# Shaping a minibinder for a BTB domain protein

How does a small helical protein grip a surface that is partly oily and partly polar? The target, a potassium channel tetramerisation-type BTB domain-containing protein from Eumetazoa, presents strands rich in aromatic side chains, an acidic helix and loops with exposed backbone. A binder must cover the nonpolar parts without stranding polar groups away from water.

The target sequence is: MTEIVELNVGGVHYTTTLDSLLHEKDSLLHEMFSDNRDELLKDSKGRYFLDRDGVLFRYILDYLRDKALNLPEGFREKQRLQKEAEHFKLRGMLSCMRKERELRSPGSITLGYRGSFQFGKDGLADVKFRKLSRILVCGRVALCREVFGDTLNESRDPDHGGPDRYTSRFFLKHCFIEQSFDMLHEQGFRLAGSCGSGTAGSAAEPKPGVDAEENRWNHYNEFVFVRD

The 77-residue binder starts as: SRLLSMVRELLRELANAKNDKEFFMIYMGYFPALILGMMQDPKVDMEPVRRILRAVHDADREEIVRVLKEVLRIVEQ

Modelled complex:
Amino acid sequence: MTEIVELNVGGVHYTTTLDSLLHEKDSLLHEMFSDNRDELLKDSKGRYFLDRDGVLFRYILDYLRDKALNLPEGFREKQRLQKEAEHFKLRGMLSCMRKERELRSPGSITLGYRGSFQFGKDGLADVKFRKLSRILVCGRVALCREVFGDTLNESRDPDHGGPDRYTSRFFLKHCFIEQSFDMLHEQGFRLAGSCGSGTAGSAAEPKPGVDAEENRWNHYNEFVFVRD
Amino acid sequence: SRLLSMVRELLRELANAKNDKEFFMIYMGYFPALILGMMQDPKVDMEPVRRILRAVHDADREEIVRVLKEVLRIVEQ
Repeated sequence: MTEIVELNVGGVHYTTTLDSLLHEKDSLLHEMFSDNRDELLKDSKGRYFLDRDGVLFRYILDYLRDKALNLPEGFREKQRLQKEAEHFKLRGMLSCMRKERELRSPGSITLGYRGSFQFGKDGLADVKFRKLSRILVCGRVALCREVFGDTLNESRDPDHGGPDRYTSRFFLKHCFIEQSFDMLHEQGFRLAGSCGSGTAGSAAEPKPGVDAEENRWNHYNEFVFVRD
Repeated sequence: SRLLSMVRELLRELANAKNDKEFFMIYMGYFPALILGMMQDPKVDMEPVRRILRAVHDADREEIVRVLKEVLRIVEQ
């Protein structure tokens, strides 16, 4: 319970209690520090030596002390930390890391909404000519699939890298942007930004001999959704 | 509120539109900011957003005006 243990992890020194090191039964640390301690490597000062990443060991030790995962905001080495947790056979820590990943991954998804209006000579819109209504989906592949599932059309995305890659080549199998907003909202995304472009006003002064085809107006709108 | 000011100005401009072309060019200039404002305003739920997104797809200017007037009433309270 109260015995003090001095560690040298890859040159980084730690002082902790034996009880902390033995917290997770079935772990490599429990095995090393229970009855076999006298057989462990020691440095020149008598500290128990572990030939591992000493910087990452801070978070291993924090887990053992707190009995919970407590990583800094914006922590960027989760894959390397997972490898260290695997090395030390810390099943409880790995479970915490898995649950955090699966609960609700943060990230962003951008919807691209593209379409056109066709106007007649009298300036009336003709809905029948909205040929390019399409909803593009941009973001991490895993996140896009989580939200949209089988409503995604991935056929134009030739890159089959892992699910952590980004795509700009997914689109929805339908053109109902209000449905896509609902799906994002239900998954905890909020709209963080939007922008649009179009050829509005570009035909304000028609050329001599202008026909009705120059009354086409194209629009493209992007909606950036984020989940924290 | 920013949404209140935007909806008031948009309704004034749309009232002066001569035809569908003018109407939709005015409206689509506001569209990204309007949708963002509606989605971020705590008084506005998803139903007005769904209606106005659909009305753009259908080129239904009367529905756009109806939703904008409803949003105006909601936000003025």

Every structure and binding effect here is a computed estimate, not a measurement. Each mutant carries one swap in the binder and is compared with the parent sequence, the best design up to that point.

## Gln40→Phe

Is the Gln40→Phe mutant predicted to bind the target more weakly than the parent sequence, or more strongly? Far more weakly, the prediction says. Gln40, on the binder's second helix, hydrogen-bonds to the backbone of target Leu191. With phenylalanine, no reliable bound arrangement emerges, so new contacts cannot be read. The large ring may be hard to accommodate beside this strand.

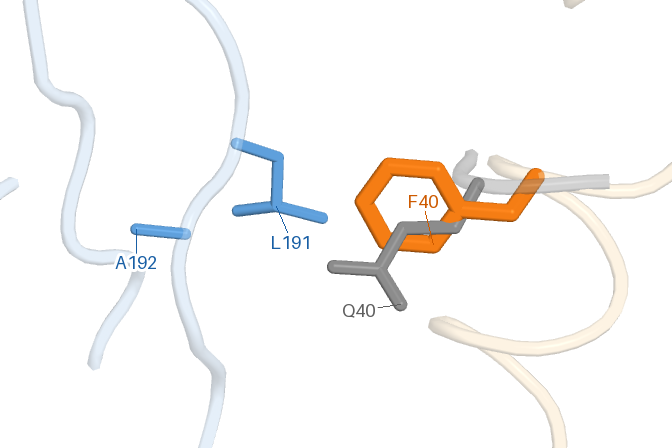
Gln40→Phe beside target Leu191 and Ala192, with the old side chain gray, the new one orange and target residues blue. Dashes in these pictures mark polar contacts in a single prediction; the text follows the consensus of the predictions, so the two can differ.

## Met28→Ser

True or false: the Met28→Ser mutant is predicted to bind less tightly than the parent sequence. True, and by a wide margin. Met28, also on the second helix, lies against the target's Phe117, Trp217 and His219. Serine reaches only Trp217. A long, flexible, nonpolar side chain can mold itself to a cluster of rings, whereas a short hydroxyl probably leaves a gap.

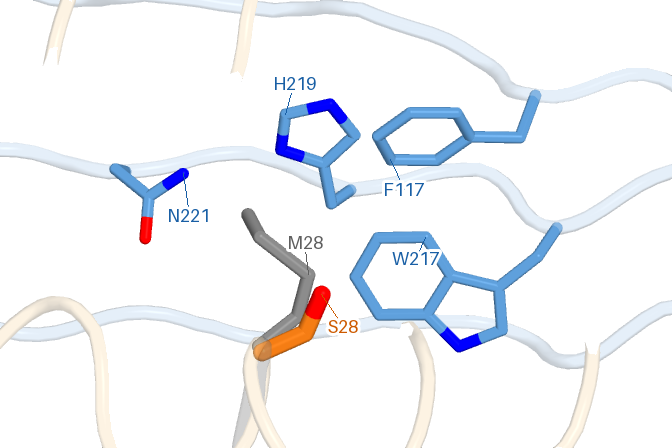
Met28→Ser among target Phe117, Trp217, His219 and Asn221.

## Gln40→Val

Does Gln40→Val make the binder less effective? No, it is predicted to be about equally effective. Valine gives up the hydrogen bond and only grazes target Leu191, while binder His57 picks up contact with target Phe176. The bond thus looks dispensable, which suggests that phenylalanine's trouble is its bulk. The parent sequence keeps glutamine.

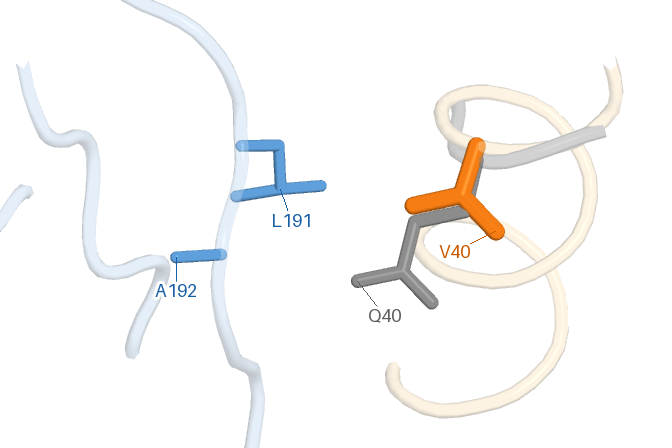
Gln40→Val next to target Leu191 and Ala192.

## Leu36→Lys

Is Leu36→Lys expected to strengthen the binder's hold? No, predicted binding weakens. Leu36, on the second helix, covers target Leu191 and Gly193. Lysine keeps Leu191 but loses Gly193, and a new contact between binder Phe24 and target Phe119 does not compensate. Glycine leaves a flat spot on the strand, which a branched hydrocarbon likely covers better than a slender chain with a charged tip.

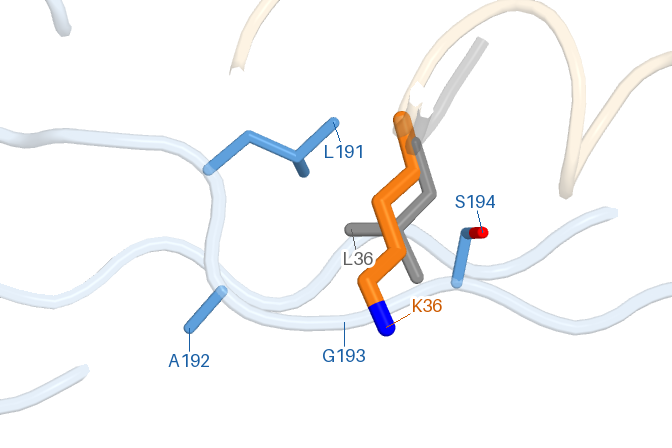
Leu36→Lys over the target strand from Leu191 to Ser194.

## Lys21→Ile

Relative to the parent sequence, is the Lys21→Ile mutant modelled as a tighter or a looser binder? Looser, by prediction. Early in the second helix, Lys21 rests on target Phe119 and Gly123 and forms a backbone-to-backbone hydrogen bond with Gly123. Isoleucine retains only Phe119. Its neighbors suffer too: binder Asn19 loses touch with target Gly123, and binder Asp20 loses its backbone bond to Gly123 and its contact with target Leu124. Branching close to the main chain may disturb the fit of this whole segment against the target loop.

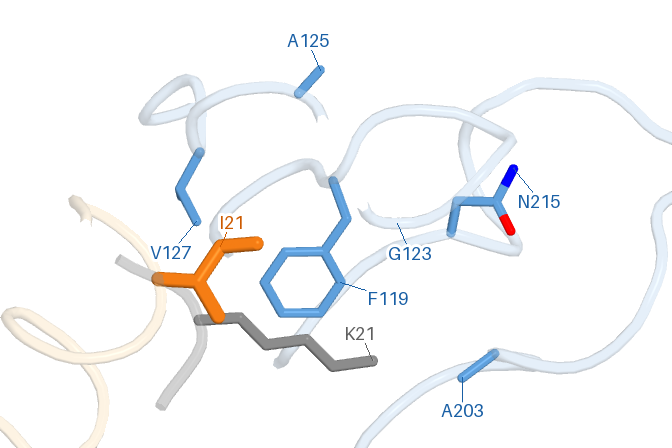
Lys21→Ile near target Phe119, Gly123 and Ala125.

## Arg50→Met

Is the Arg50→Met mutant predicted to bind more weakly or more strongly? Much more weakly, as modelled. From the binder's third helix, Arg50 lies against target Glu178 and forms a salt bridge with target Asp182. The methionine mutant yields no trustworthy complex. Methionine is long but uncharged, so the loss of a positive partner for this acidic patch is a plausible cause.

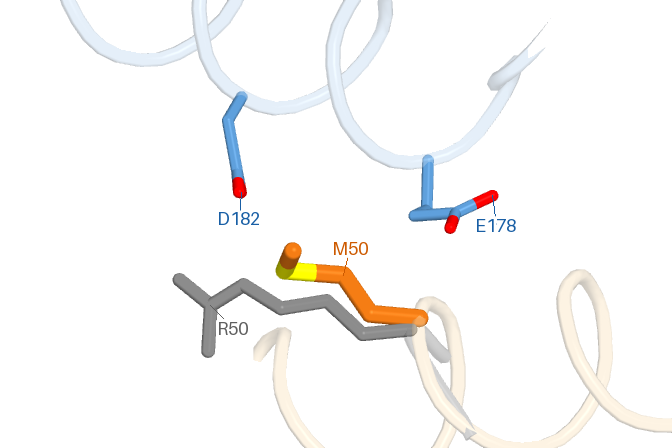
Arg50→Met, laid onto the parent's pose, with target Glu178 and Asp182.

## His57→Gln

True or false: the His57→Gln mutant is expected to bind less tightly. False; computed binding is roughly equal. His57, on the third helix, touches target Cys175. Glutamine hydrogen-bonds to that residue's backbone and leans on target Tyr113, while binder Phe24 gains target Phe119. These contacts bring no clear advantage, so histidine stays in the parent sequence.

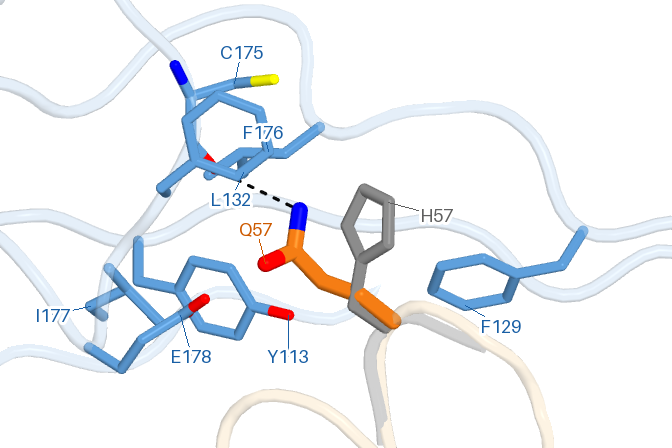
His57→Gln near target Tyr113, Cys175 and Phe176.

## His57→Met

Does His57→Met render the binder less effective? Yes, according to the prediction. Methionine trades the contact with target Cys175 for one with target Tyr113. Glutamine also reaches Tyr113, but adds a hydrogen bond that methionine does not make. The comparison suggests that this spot prefers a polar tip.

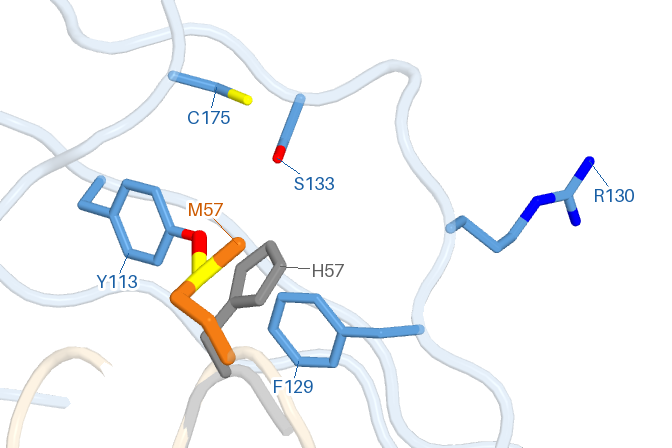
His57→Met near target Tyr113, Ser133 and Cys175.

## Pro32→Glu

Is Pro32→Glu predicted to tighten the binder's grip? No, the modelled grip is far weaker. Pro32, in the middle of the second helix, sits against target Ser194 and Cys195, and its backbone hydrogen-bonds to Ser194. With glutamate, the binder finds no convincing placement. Proline is compact and bends a helix, and either property could matter so close to the strand.

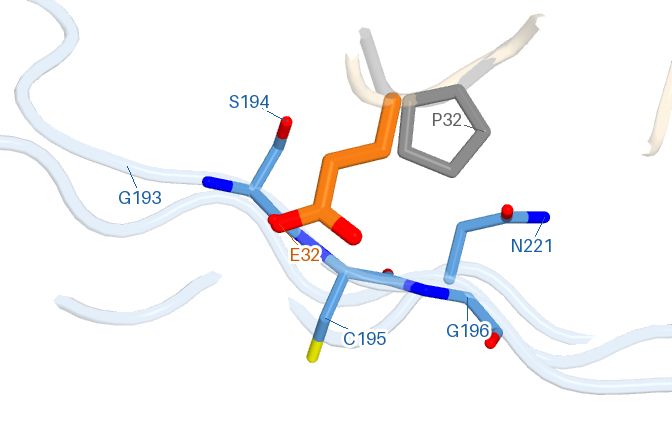
Pro32→Glu, laid onto the parent's pose, by target Ser194, Cys195 and Asn221.

## Pro32→Arg

Is the Pro32→Arg mutant expected to be a tighter or a looser binder than the parent sequence? Far looser, as computed. Again no dependable complex replaces the one in which proline nestles against target Ser194 and Cys195. Since opposite charges fare alike, the sign of the charge is unlikely to be the issue. Added length, a buried charge or the loss of proline's shape could each explain it.

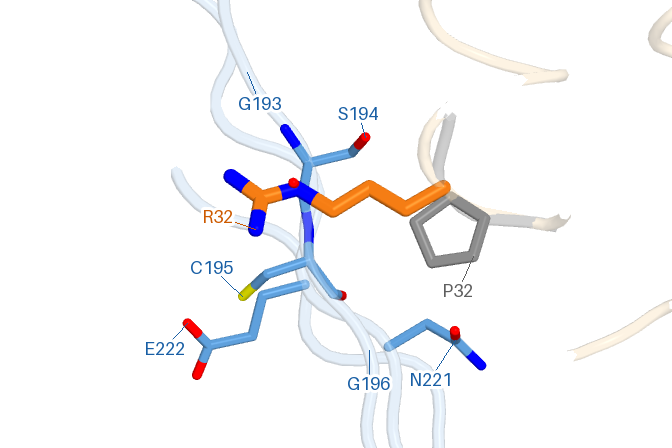
Pro32→Arg, laid onto the parent's pose, by target Ser194, Cys195 and Asn221.

## His57→Glu

Is the His57→Glu mutant expected to bind more weakly or more strongly? More strongly, by prediction, and it becomes the parent sequence. Where histidine touches target Cys175, glutamate hydrogen-bonds to target Tyr113 and Ser133. A carboxylate is a good acceptor for their hydroxyl groups, which may be why it outdoes neutral glutamine and nonpolar methionine. Binder Phe24 also gains target Phe119, but that contact appears in mutants that do not improve, so it is a poorer explanation.

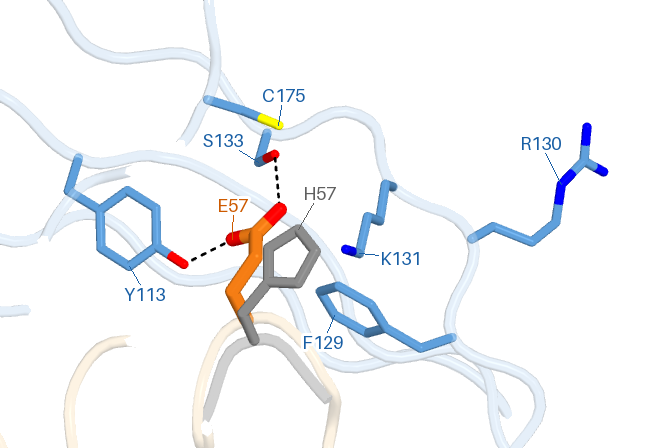
His57→Glu near target Tyr113, Arg130, Ser133 and Cys175.

## Gln40→Leu

True or false: the Gln40→Leu mutant is predicted to bind less tightly than the new parent sequence. True, far less tightly. In this parent, Gln40 only brushes target Leu191 and Ala192. Leucine brushes just Leu191, and binder Met46 loses contact with target His185. Such modest changes hardly explain so large a drop. Taken with phenylalanine and valine, the result hints that larger nonpolar side chains are unwelcome here.

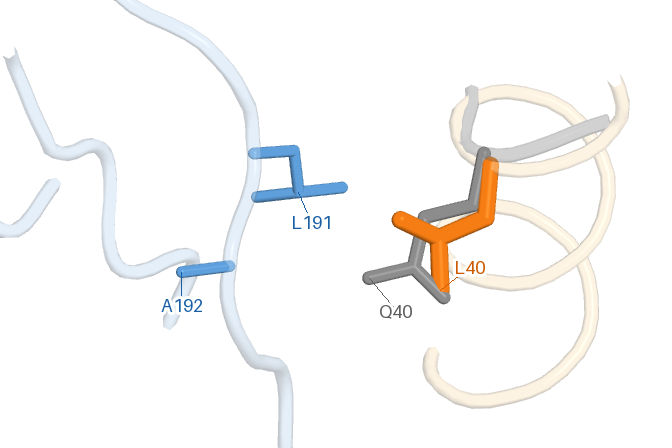
Gln40→Leu beside target Leu191 and Ala192.

## Glu9→Arg

Does Glu9→Arg make the binder less effective? No, it is predicted to be more effective, and the swap joins Glu57 in the parent sequence. Position 9 lies on the first helix, and neither residue makes lasting contact with the target, so contacts do not explain the gain. Reversing the charge might alter the binder's own stability or its long-range electrostatics, but that is conjecture.

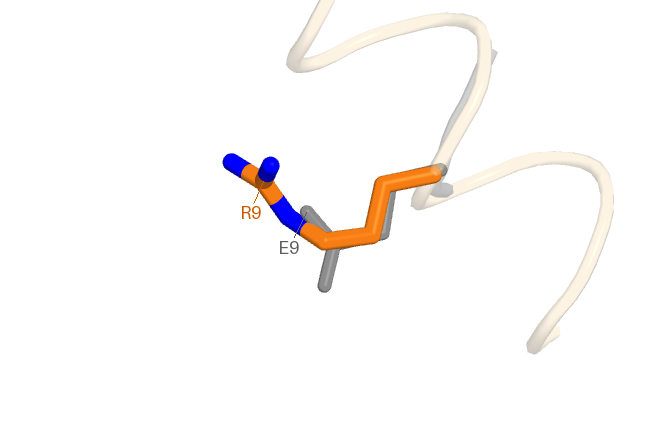
Glu9→Arg, with no target residue close enough to be drawn.

## Leu53→Gly

Does Leu53→Gly strengthen predicted binding? No, binding is expected to weaken. Leu53, on the third helix, fits against target Ile177, Glu178 and Phe181, whereas glycine scarcely reaches Glu178. Binder Arg54 loses its packing and salt bridge with target Glu178, and binder Ala59 leaves target Phe117. Binder Asp20, Phe24 and Met39 gain target Phe119, Phe129 and Phe225, respectively, without making up the loss. Glycine probably leaves a cavity and may also loosen the helix.

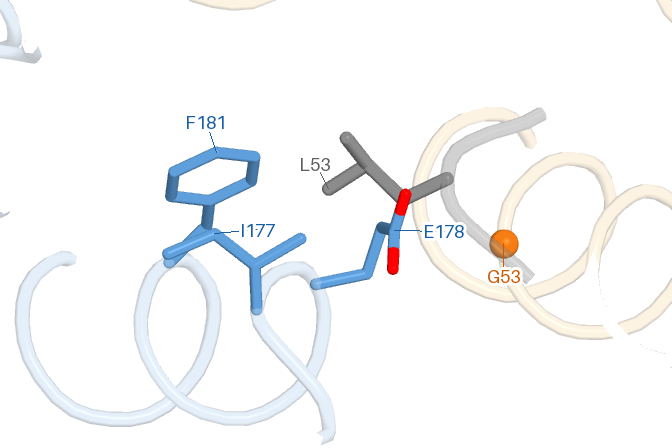
Leu53→Gly facing target Ile177, Glu178 and Phe181.

## Leu53→Ile

Relative to the parent sequence, is the Leu53→Ile mutant modelled as a tighter or a looser binder? Neither; predicted affinity is about the same, and leucine stays. Isoleucine preserves the contacts with target Ile177, Glu178 and Phe181. Binder Ala59 shifts from target Phe117 to Phe129, and binder Phe24 and Met39 gain target Phe129 and Phe225, respectively. Nonpolar volume seems to matter more here than exact branching.

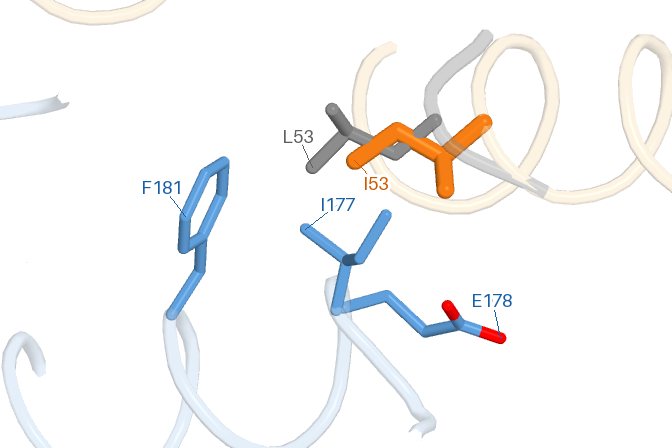
Leu53→Ile facing target Ile177, Glu178 and Phe181.

## Met25→Arg

Is the Met25→Arg mutant predicted to bind more weakly or more strongly? Probably neither; the predictions are roughly equal, and methionine is retained. Met25, on the second helix, rests on target Trp217, which arginine only skims. That contact apparently contributes little, perhaps because it lies at the rim, where a charge can stay in water.

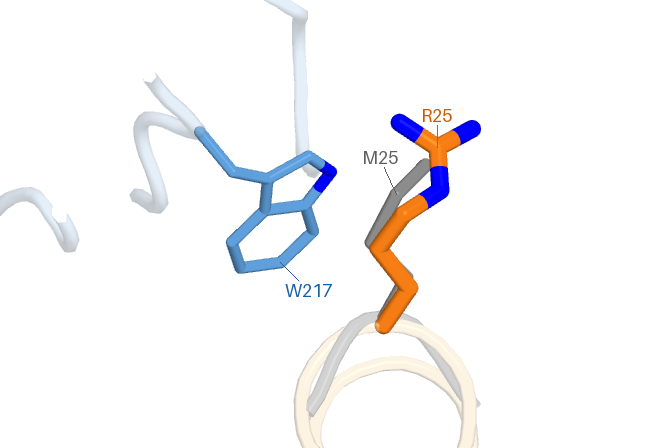
Met25→Arg beside target Trp217.

## Pro32→Glu with Arg9 and Glu57 in place

True or false: Pro32→Glu is predicted to loosen binding in the current parent sequence. True, and greatly. This time the contacts can be read. Glutamate keeps the backbone bond to target Ser194 and the packing against Ser194 and Cys195, and adds a hydrogen bond to target Asn221, while binder Ala59 loses target Phe117. The contacts alone do not account for the drop. The cost may lie in burying a charge or in losing proline's effect on the helix.

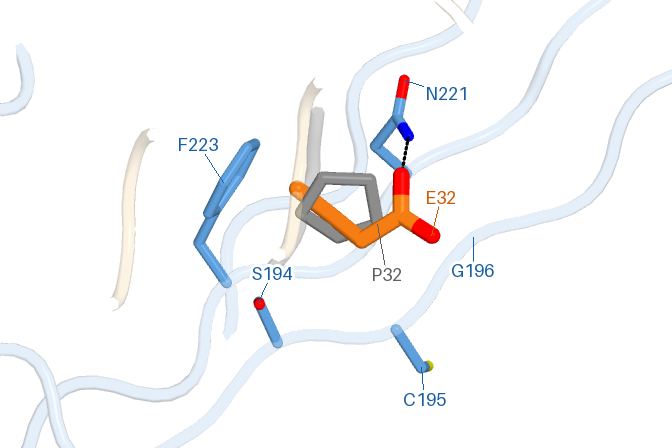
Pro32→Glu among target Ser194, Cys195, Asn221 and Phe223.

## The resulting design

The best design overall carries Glu9→Arg + His57→Glu. It is predicted to bind better than the starting design, and its interface is modelled with confidence.

Its sequence is: SRLLSMVRRLLRELANAKNDKEFFMIYMGYFPALILGMMQDPKVDMEPVRRILRAVEDADREEIVRVLKEVLRIVEQ

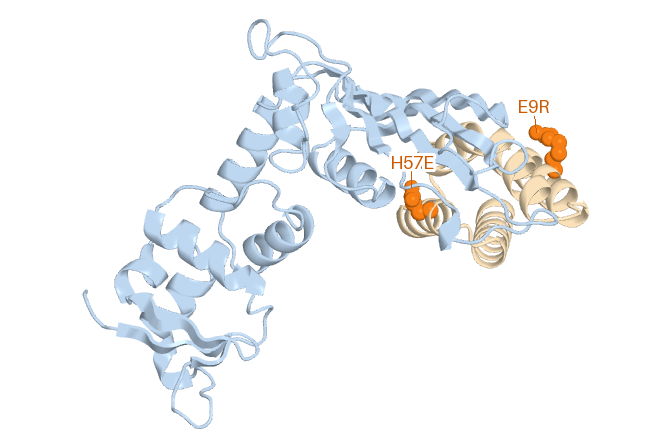
The whole final complex, with the target pale blue, the binder pale orange and the side chains changed by Glu9→Arg + His57→Glu as orange spheres.

## What does this target want from a binder?

Along the binder's second helix, the predictions favor nonpolar side chains that fit closely: Met28 against the target's Phe117, Trp217 and His219, Pro32 against Ser194 and Cys195, and Leu36 over Leu191 and Gly193. Binder Phe24, Phe31, Ile35 and Met39 extend this oily face, though no swap tests them. At the start of the helix, lysine is favored over isoleucine at position 21, where the binder's backbone pairs with the target loop at Gly123.

On the third helix, they favor a positive Arg50 opposite target Asp182, leucine or isoleucine at 53 against target Ile177 and Phe181, and Glu57 accepting hydrogen bonds from target Tyr113 and Ser133. Binder Arg54 adds an untested salt bridge to target Glu178. Away from the interface, Arg9 is favored for reasons that remain unclear.

Binder position 25 tolerates arginine, and position 40 tolerates valine. The predictions argue against shrinking Met28 or Leu53, placing a charge at 32 or 36, putting methionine at 50 or 57, and putting a large nonpolar side chain at 40.